Interviewer: What is the target, and where does the binder sit?

Designer: It is a PIN domain-containing protein from Planctomycetia. A nanobody is modelled against a site made of strands, neighbouring loops and a helical stretch. Every structure and outcome here comes from computation, with nothing measured in a laboratory.

Interviewer: The target's sequence is: MNWSLIDPGVIRTWIICETGSRWLAAVRRFGPEMFPTDLIPKVASARQDEILATLNLSEPSIVLREVRRDSLAAHCDSLARSTASDPQTLQIIACHQLTLREQWCLTPFPVAAMIQHPEELPRLTHMIHLHFARWTQSID

The starting nanobody is: EVQLVESGGGLVQAGGSLRLFCAASGFVSDSDDVAWLRQAPGKRREWVALIAGDGYAQYADSVKDRFTISRDNAKNTVSLQMNSLKPEDTAIYFCARIDPRNRILWGQGTQVTVSS

Modelled complex:
Amino acid sequence: MNWSLIDPGVIRTWIICETGSRWLAAVRRFGPEMFPTDLIPKVASARQDEILATLNLSEPSIVLREVRRDSLAAHCDSLARSTASDPQTLQIIACHQLTLREQWCLTPFPVAAMIQHPEELPRLTHMIHLHFARWTQSID
Amino acid sequence: EVQLVESGGGLVQAGGSLRLFCAASGFVSDSDDVAWLRQAPGKRREWVALIAGDGYAQYADSVKDRFTISRDNAKNTVSLQMNSLKPEDTAIYFCARIDPRNRILWGQGTQVTVSS
């Protein structure tokens, strides 16, 4: 296999963990205004149990997690492990019908945003640009 | 060993059309994303288009509405239809396959030259 990185830092990755494809479609729809620039904009889906394995790449990424009541505990466990091992990842939570008390369970983790509806994604554009710019400039 | 081979480049007058092809010489997954990038002399490589494993296509603003990316998974090929070509589209065009782990397989590139 002759796969390799020829030009490191060419990919800007979003990993979407959800039931269905609603958030994937939204990130694709709003992508032109959220993705910085001239690099490859990759959006990929992952199951909850695949997120950490996907984050083993040496590049900055965003993880958007749709959290439901029945997946809350699993996402908390995954966030605890991700925070400890990969500081180049920005975590965004898409709350699916979570009560305020359930949302509060996520606050101990360094998540960048908690949102309810896909239409809120454009609000995050500045934060997303800063995230990718910070890591790109540190290489230079 | 898998290799990507680009073809379809050449010289064309402004306003004309070209179709580029990217073919794999061995097994590649239908789940790979495939992108086209280009590099003009003295400039940085820039992204042009991407087609995801599920067929969703994305384009850079500079080529939107003029270029169309498509894939034929049975033939392990991806094509880029380039219409309404302008001199500023002159570049070496590279295809790239990106697996689910963000490993990249690059082609060697094909020259596109658009004359006025």

What holds them together?

Designer: Numbering runs sequentially along each chain, without an antibody scheme. In the binder's CDR3 loop, Ile98 rests against the target's Ile11, Ile40 and Lys42, while Asn102 hydrogen-bonds to the target's Thr13, Lys42 and Glu59. In CDR2, Asp54 and Tyr56 meet the target's Arg28. The binder's framework adds hydrophobic contacts through Leu37, Trp47 and Trp106. Each candidate is compared with the reference, meaning the best design so far.

Interviewer: What happens with Asp99 to Ser, in CDR3?

Designer: It scores about level with the reference. Serine keeps the backbone hydrogen bond with the target's Lys42 but gives up contact with its Trp3. The pose shifts, and the binder's Ile98 leaves the target's Ile11. The acidic side chain seems dispensable, but the change is not kept.

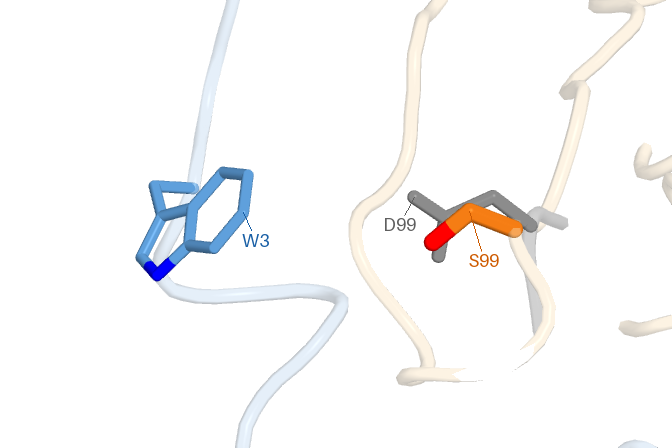
Asp99 to Ser beside the target's Trp3, with the old side chain gray, the new one orange and target residues blue. Dashes in these pictures mark polar contacts in a single prediction; only those that persist from model to model count as bonds in the text.

Interviewer: And Leu105 to Val, further along that loop?

Designer: Predicted binding is essentially unchanged, so the reference stays. Leucine lies against the target's Asn2 and Trp3, whereas the shorter valine finds no lasting partner and the binder repositions. Those contacts apparently contribute little.

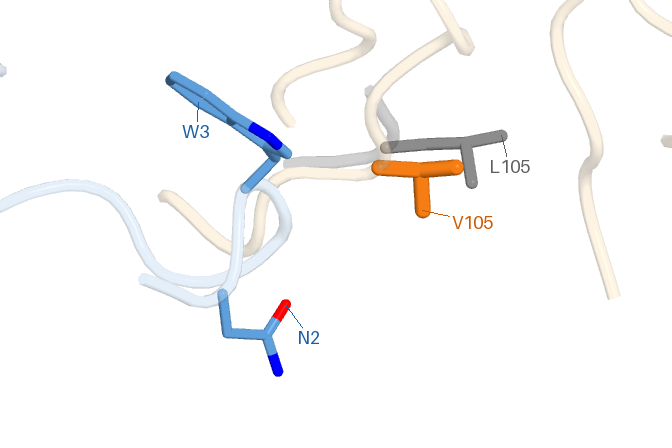
Leu105 to Val, with the target's Asn2 and Trp3.

Interviewer: What about Asp54 to Trp, in CDR2?

Designer: This candidate is expected to be a much weaker binder. Aspartate forms a salt bridge with the target's Arg28, and with tryptophan the complex can no longer be modelled reliably. The lost charge, the added bulk or both could be responsible.

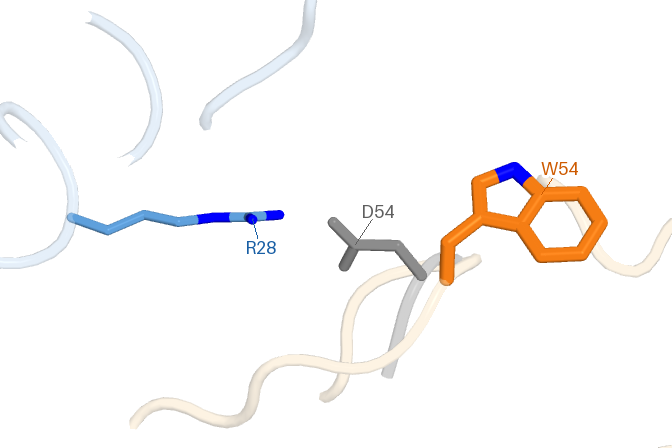
Asp54 to Trp, laid onto the earlier design's pose, with the target's Arg28.

Interviewer: How does Ile98 to Ser fare in CDR3?

Designer: It scores far below the reference. Isoleucine fits against the target's Ile11, Ile40 and Lys42, and the serine candidate has no dependable placement. A small polar group is probably a poor cover for that largely greasy patch.

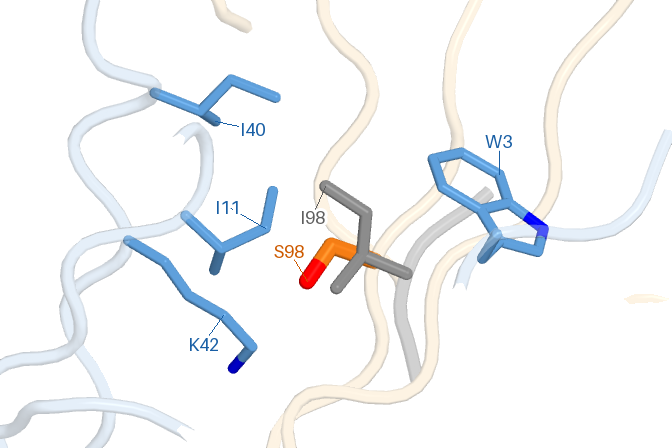
Ile98 to Ser, with the target's Trp3, Ile11, Ile40 and Lys42.

Interviewer: And Ile98 to Met?

Designer: That is predicted to diminish binding, though less severely than serine. Again the binding position is uncertain. Methionine is hydrophobic but flexible and unbranched, which suggests that isoleucine's shape matters along with its greasiness. Ile98 stays.

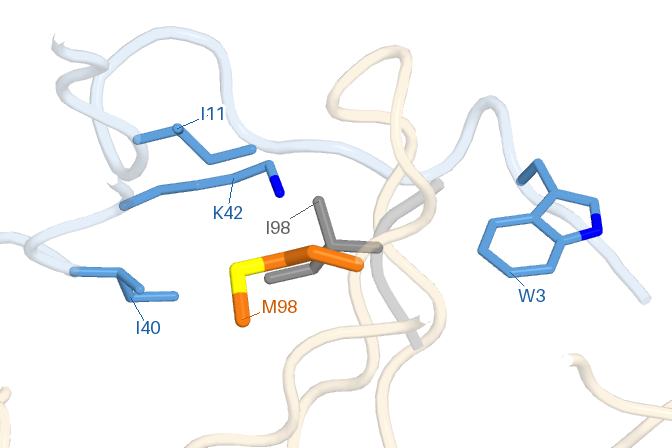
Ile98 to Met, with the target's Trp3, Ile11, Ile40 and Lys42.

Interviewer: What does Leu105 to Thr do?

Designer: It is expected to make little difference and is not kept. Like valine, threonine lets go of the target's Asn2 and Trp3. The pose moves, bringing the binder's Gln58 against the target's Pro41. Position 105 thus appears to tolerate a smaller residue, polar or not.

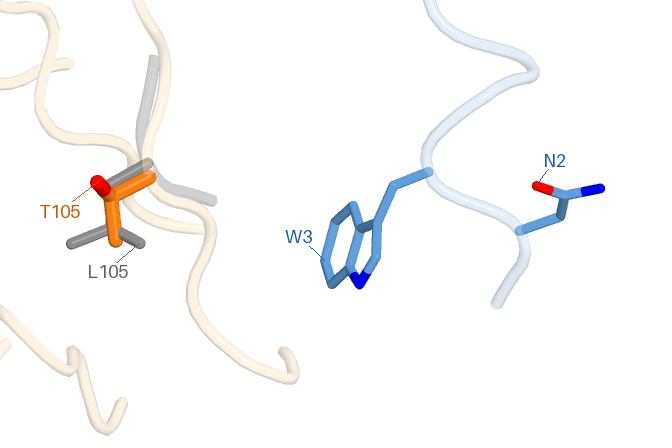
Leu105 to Thr, with the target's Asn2 and Trp3.

Interviewer: What about Tyr56 to Lys, in CDR2?

Designer: That is expected to hurt badly. The tyrosine ring leans on the target's Arg28, while the lysine candidate yields no trustworthy arrangement. A plausible reason is that it removes the packing and puts a positive charge beside another.

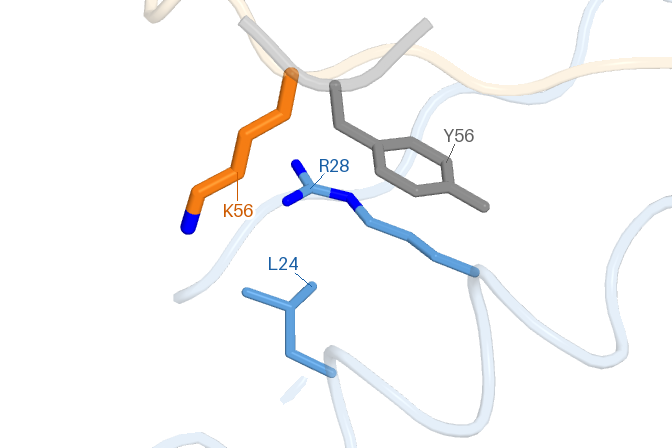
Tyr56 to Lys, with the target's Leu24 and Arg28.

Interviewer: And Gln58 to Tyr, in the same loop?

Designer: This is expected to be a stronger binder, and it becomes the reference. Glutamine only grazes the target's Pro41. Tyrosine lies against the target's Pro32, Pro41 and Val43 and hydrogen-bonds to the Pro41 backbone. A broad ring with a polar tip seems to suit these nonpolar side chains and the exposed backbone. The binder's framework also gains contacts that may contribute: Arg44 and Arg45 form salt bridges with the target's Asp38 and Asp7, respectively, and Glu46 meets the target's Thr37.

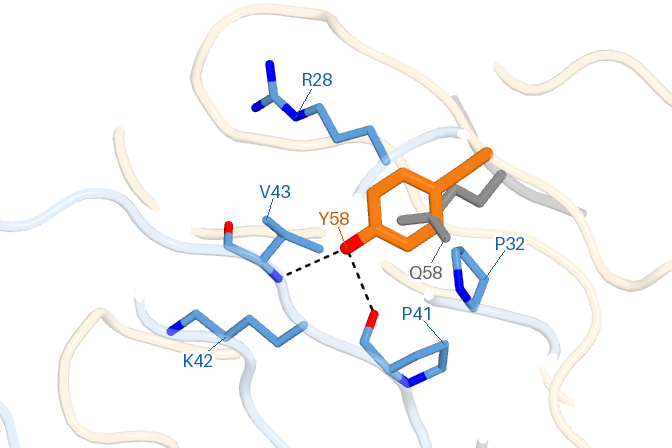
Gln58 to Tyr, with the target's Arg28, Pro32, Pro41, Lys42 and Val43.

Interviewer: How does Tyr56 to Asp fare?

Designer: It is predicted to boost binding and is carried forward alongside Tyr58. Aspartate still touches the target's Arg28 and adds a salt bridge to it, although the binder's Tyr58 slips off the target's Pro32. Taken with the lysine result, this suggests that charge matters here, with negative favored over neutral and positive disfavored.

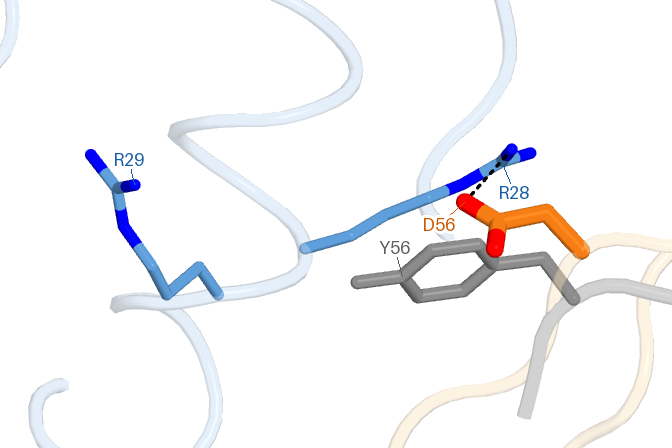
Tyr56 to Asp, with the target's Arg28 and Arg29.

Interviewer: What happens with Asn102 to Asp, in CDR3?

Designer: The candidate scores far below the reference. Asparagine touches the target's Ile11 and hydrogen-bonds to its Thr13, Lys42 and Glu59. With aspartate, no convincing complex emerges. The shapes are nearly identical, so the likely trouble is trading a hydrogen-bond donor for a negative charge near that glutamate.

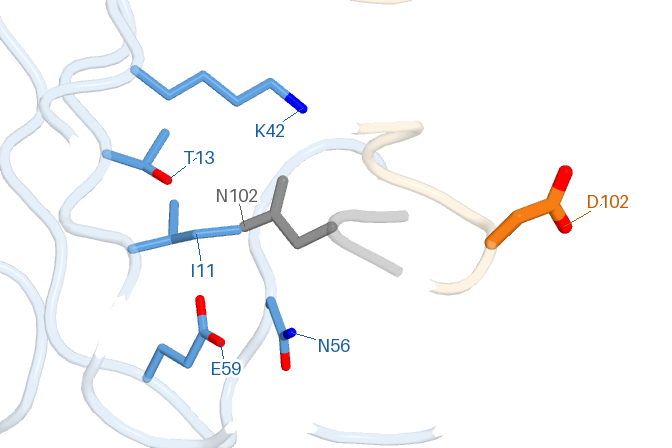
Asn102 to Asp, laid onto the earlier design's pose, with the target's Ile11, Thr13, Lys42, Asn56 and Glu59.

Interviewer: And Tyr58 to His?

Designer: It is predicted to diminish binding sharply. In the current reference, tyrosine contacts the target's Arg28, Pro41 and Val43, hydrogen-bonding to the backbone of the latter two. The histidine candidate cannot be placed with confidence. Its smaller, more polar ring may be unable to provide the same packing and reach.

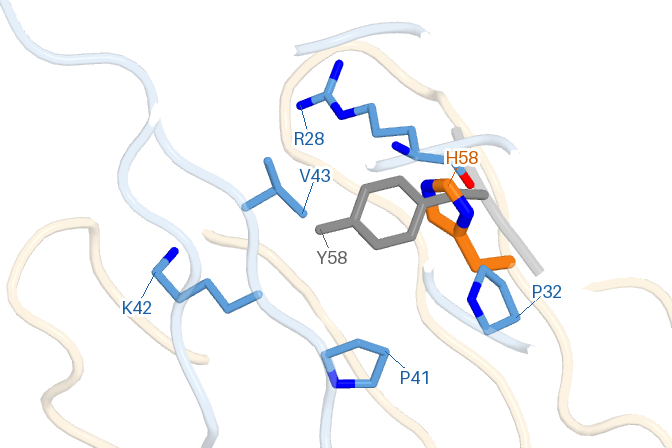
Tyr58 to His, with the target's Arg28, Pro32, Pro41, Lys42 and Val43.

Interviewer: What about Tyr58 to Val?

Designer: A much weaker binder is expected, again without a reliable pose. Valine is hydrophobic, but it is short and its side chain cannot hydrogen-bond to the target's backbone. Greasiness alone seems insufficient, and Tyr58 stays.

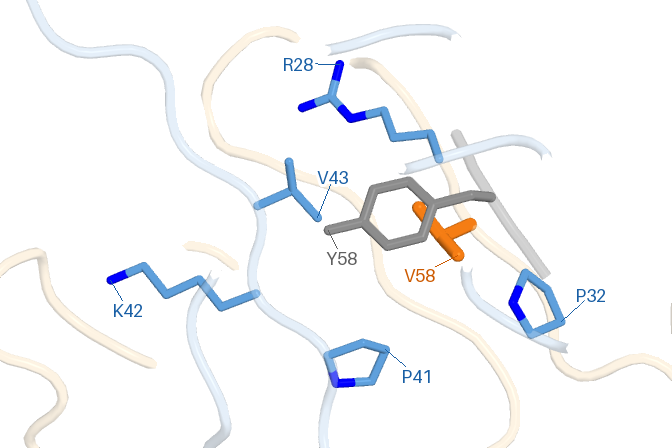
Tyr58 to Val, with the target's Arg28, Pro32, Pro41, Lys42 and Val43.

Interviewer: What does Asp99 to Gly do?

Designer: It is expected to help, and it joins Asp56 and Tyr58 in the reference. The contacts don't explain why. The backbone hydrogen bond with the target's Lys42 disappears, glycine makes no steady contact, and the binder's Arg45 and Glu46 lose the target's Asp7 and Thr37. Since serine made no difference in the starting design, glycine's backbone freedom might be what suits the loop, but that is conjecture.

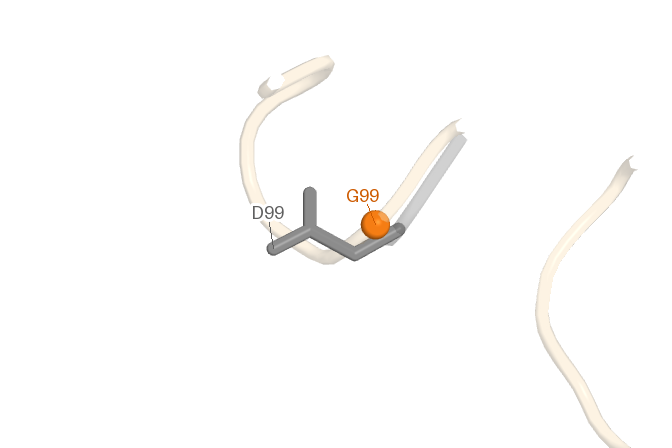
Asp99 to Gly, with no target residue close enough to be drawn.

Interviewer: How about Ile104 to Val, also in CDR3?

Designer: It scores roughly even with the reference and is not kept. Isoleucine touches the target's Ile6 and Ile11, while valine, a carbon shorter, keeps only Ile11. The binder's Arg45 regains its salt bridge with the target's Asp7, which may offset the loss.

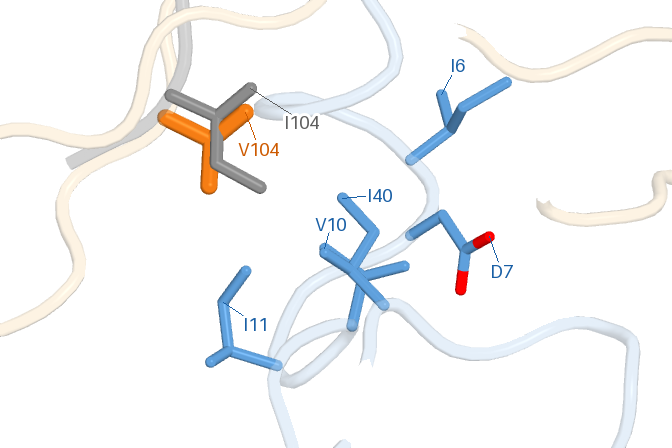
Ile104 to Val, with the target's Ile6, Asp7, Val10, Ile11 and Ile40.

Interviewer: And Asn102 to Ile?

Designer: That is expected to hurt greatly. Isoleucine sits against the target's Ile11 and Lys42, but asparagine's hydrogen bonds to the target's Lys42 and Glu59 are gone. A new salt bridge from the binder's Asp33 to that lysine does not make up the difference. Together with the aspartate result, this points to a need for a neutral, polar side chain.

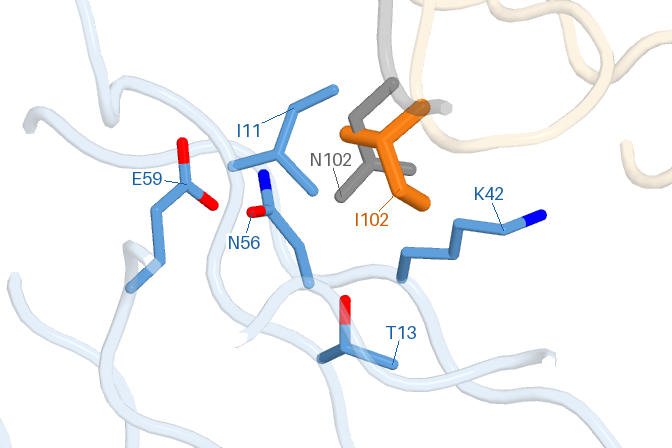
Asn102 to Ile, with the target's Ile11, Thr13, Lys42, Asn56 and Glu59.

Interviewer: Which design comes out best overall?

Designer: The one combining Tyr56 to Asp, Gln58 to Tyr and Asp99 to Gly. It is expected to be a far stronger binder than the start, and its interface is modelled with confidence.

Its sequence is: EVQLVESGGGLVQAGGSLRLFCAASGFVSDSDDVAWLRQAPGKRREWVALIAGDGDAYYADSVKDRFTISRDNAKNTVSLQMNSLKPEDTAIYFCARIGPRNRILWGQGTQVTVSS

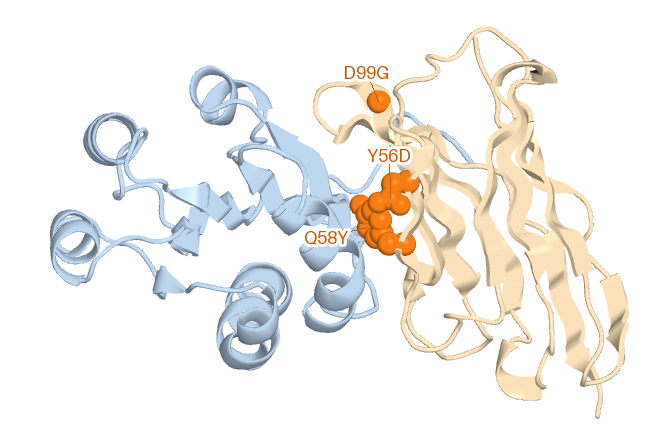
The whole final complex, with the target pale blue, the binder pale orange and side chains that differ from the start as orange spheres.

Interviewer: So what does this target want from a binder?

Designer: In CDR2, the predictions favor aspartates at 54 and 56 to pair with the target's Arg28, and tyrosine at 58 to cover its Pro41 and Val43 and bond to their backbone. In CDR3, they favor isoleucine at 98 against the target's Ile11 and Ile40, asparagine at 102 for its Lys42 and Glu59, and glycine at 99 for less clear reasons. The binder's Leu37, Arg44 and Trp47 supply framework contacts, though no change tests them, and positions 104 and 105 tolerate modest trimming.

The predictions argue against tryptophan at 54, a positive charge at 56, histidine or valine at 58, a small polar or flexible residue at 98, and an acidic or purely hydrophobic one at 102.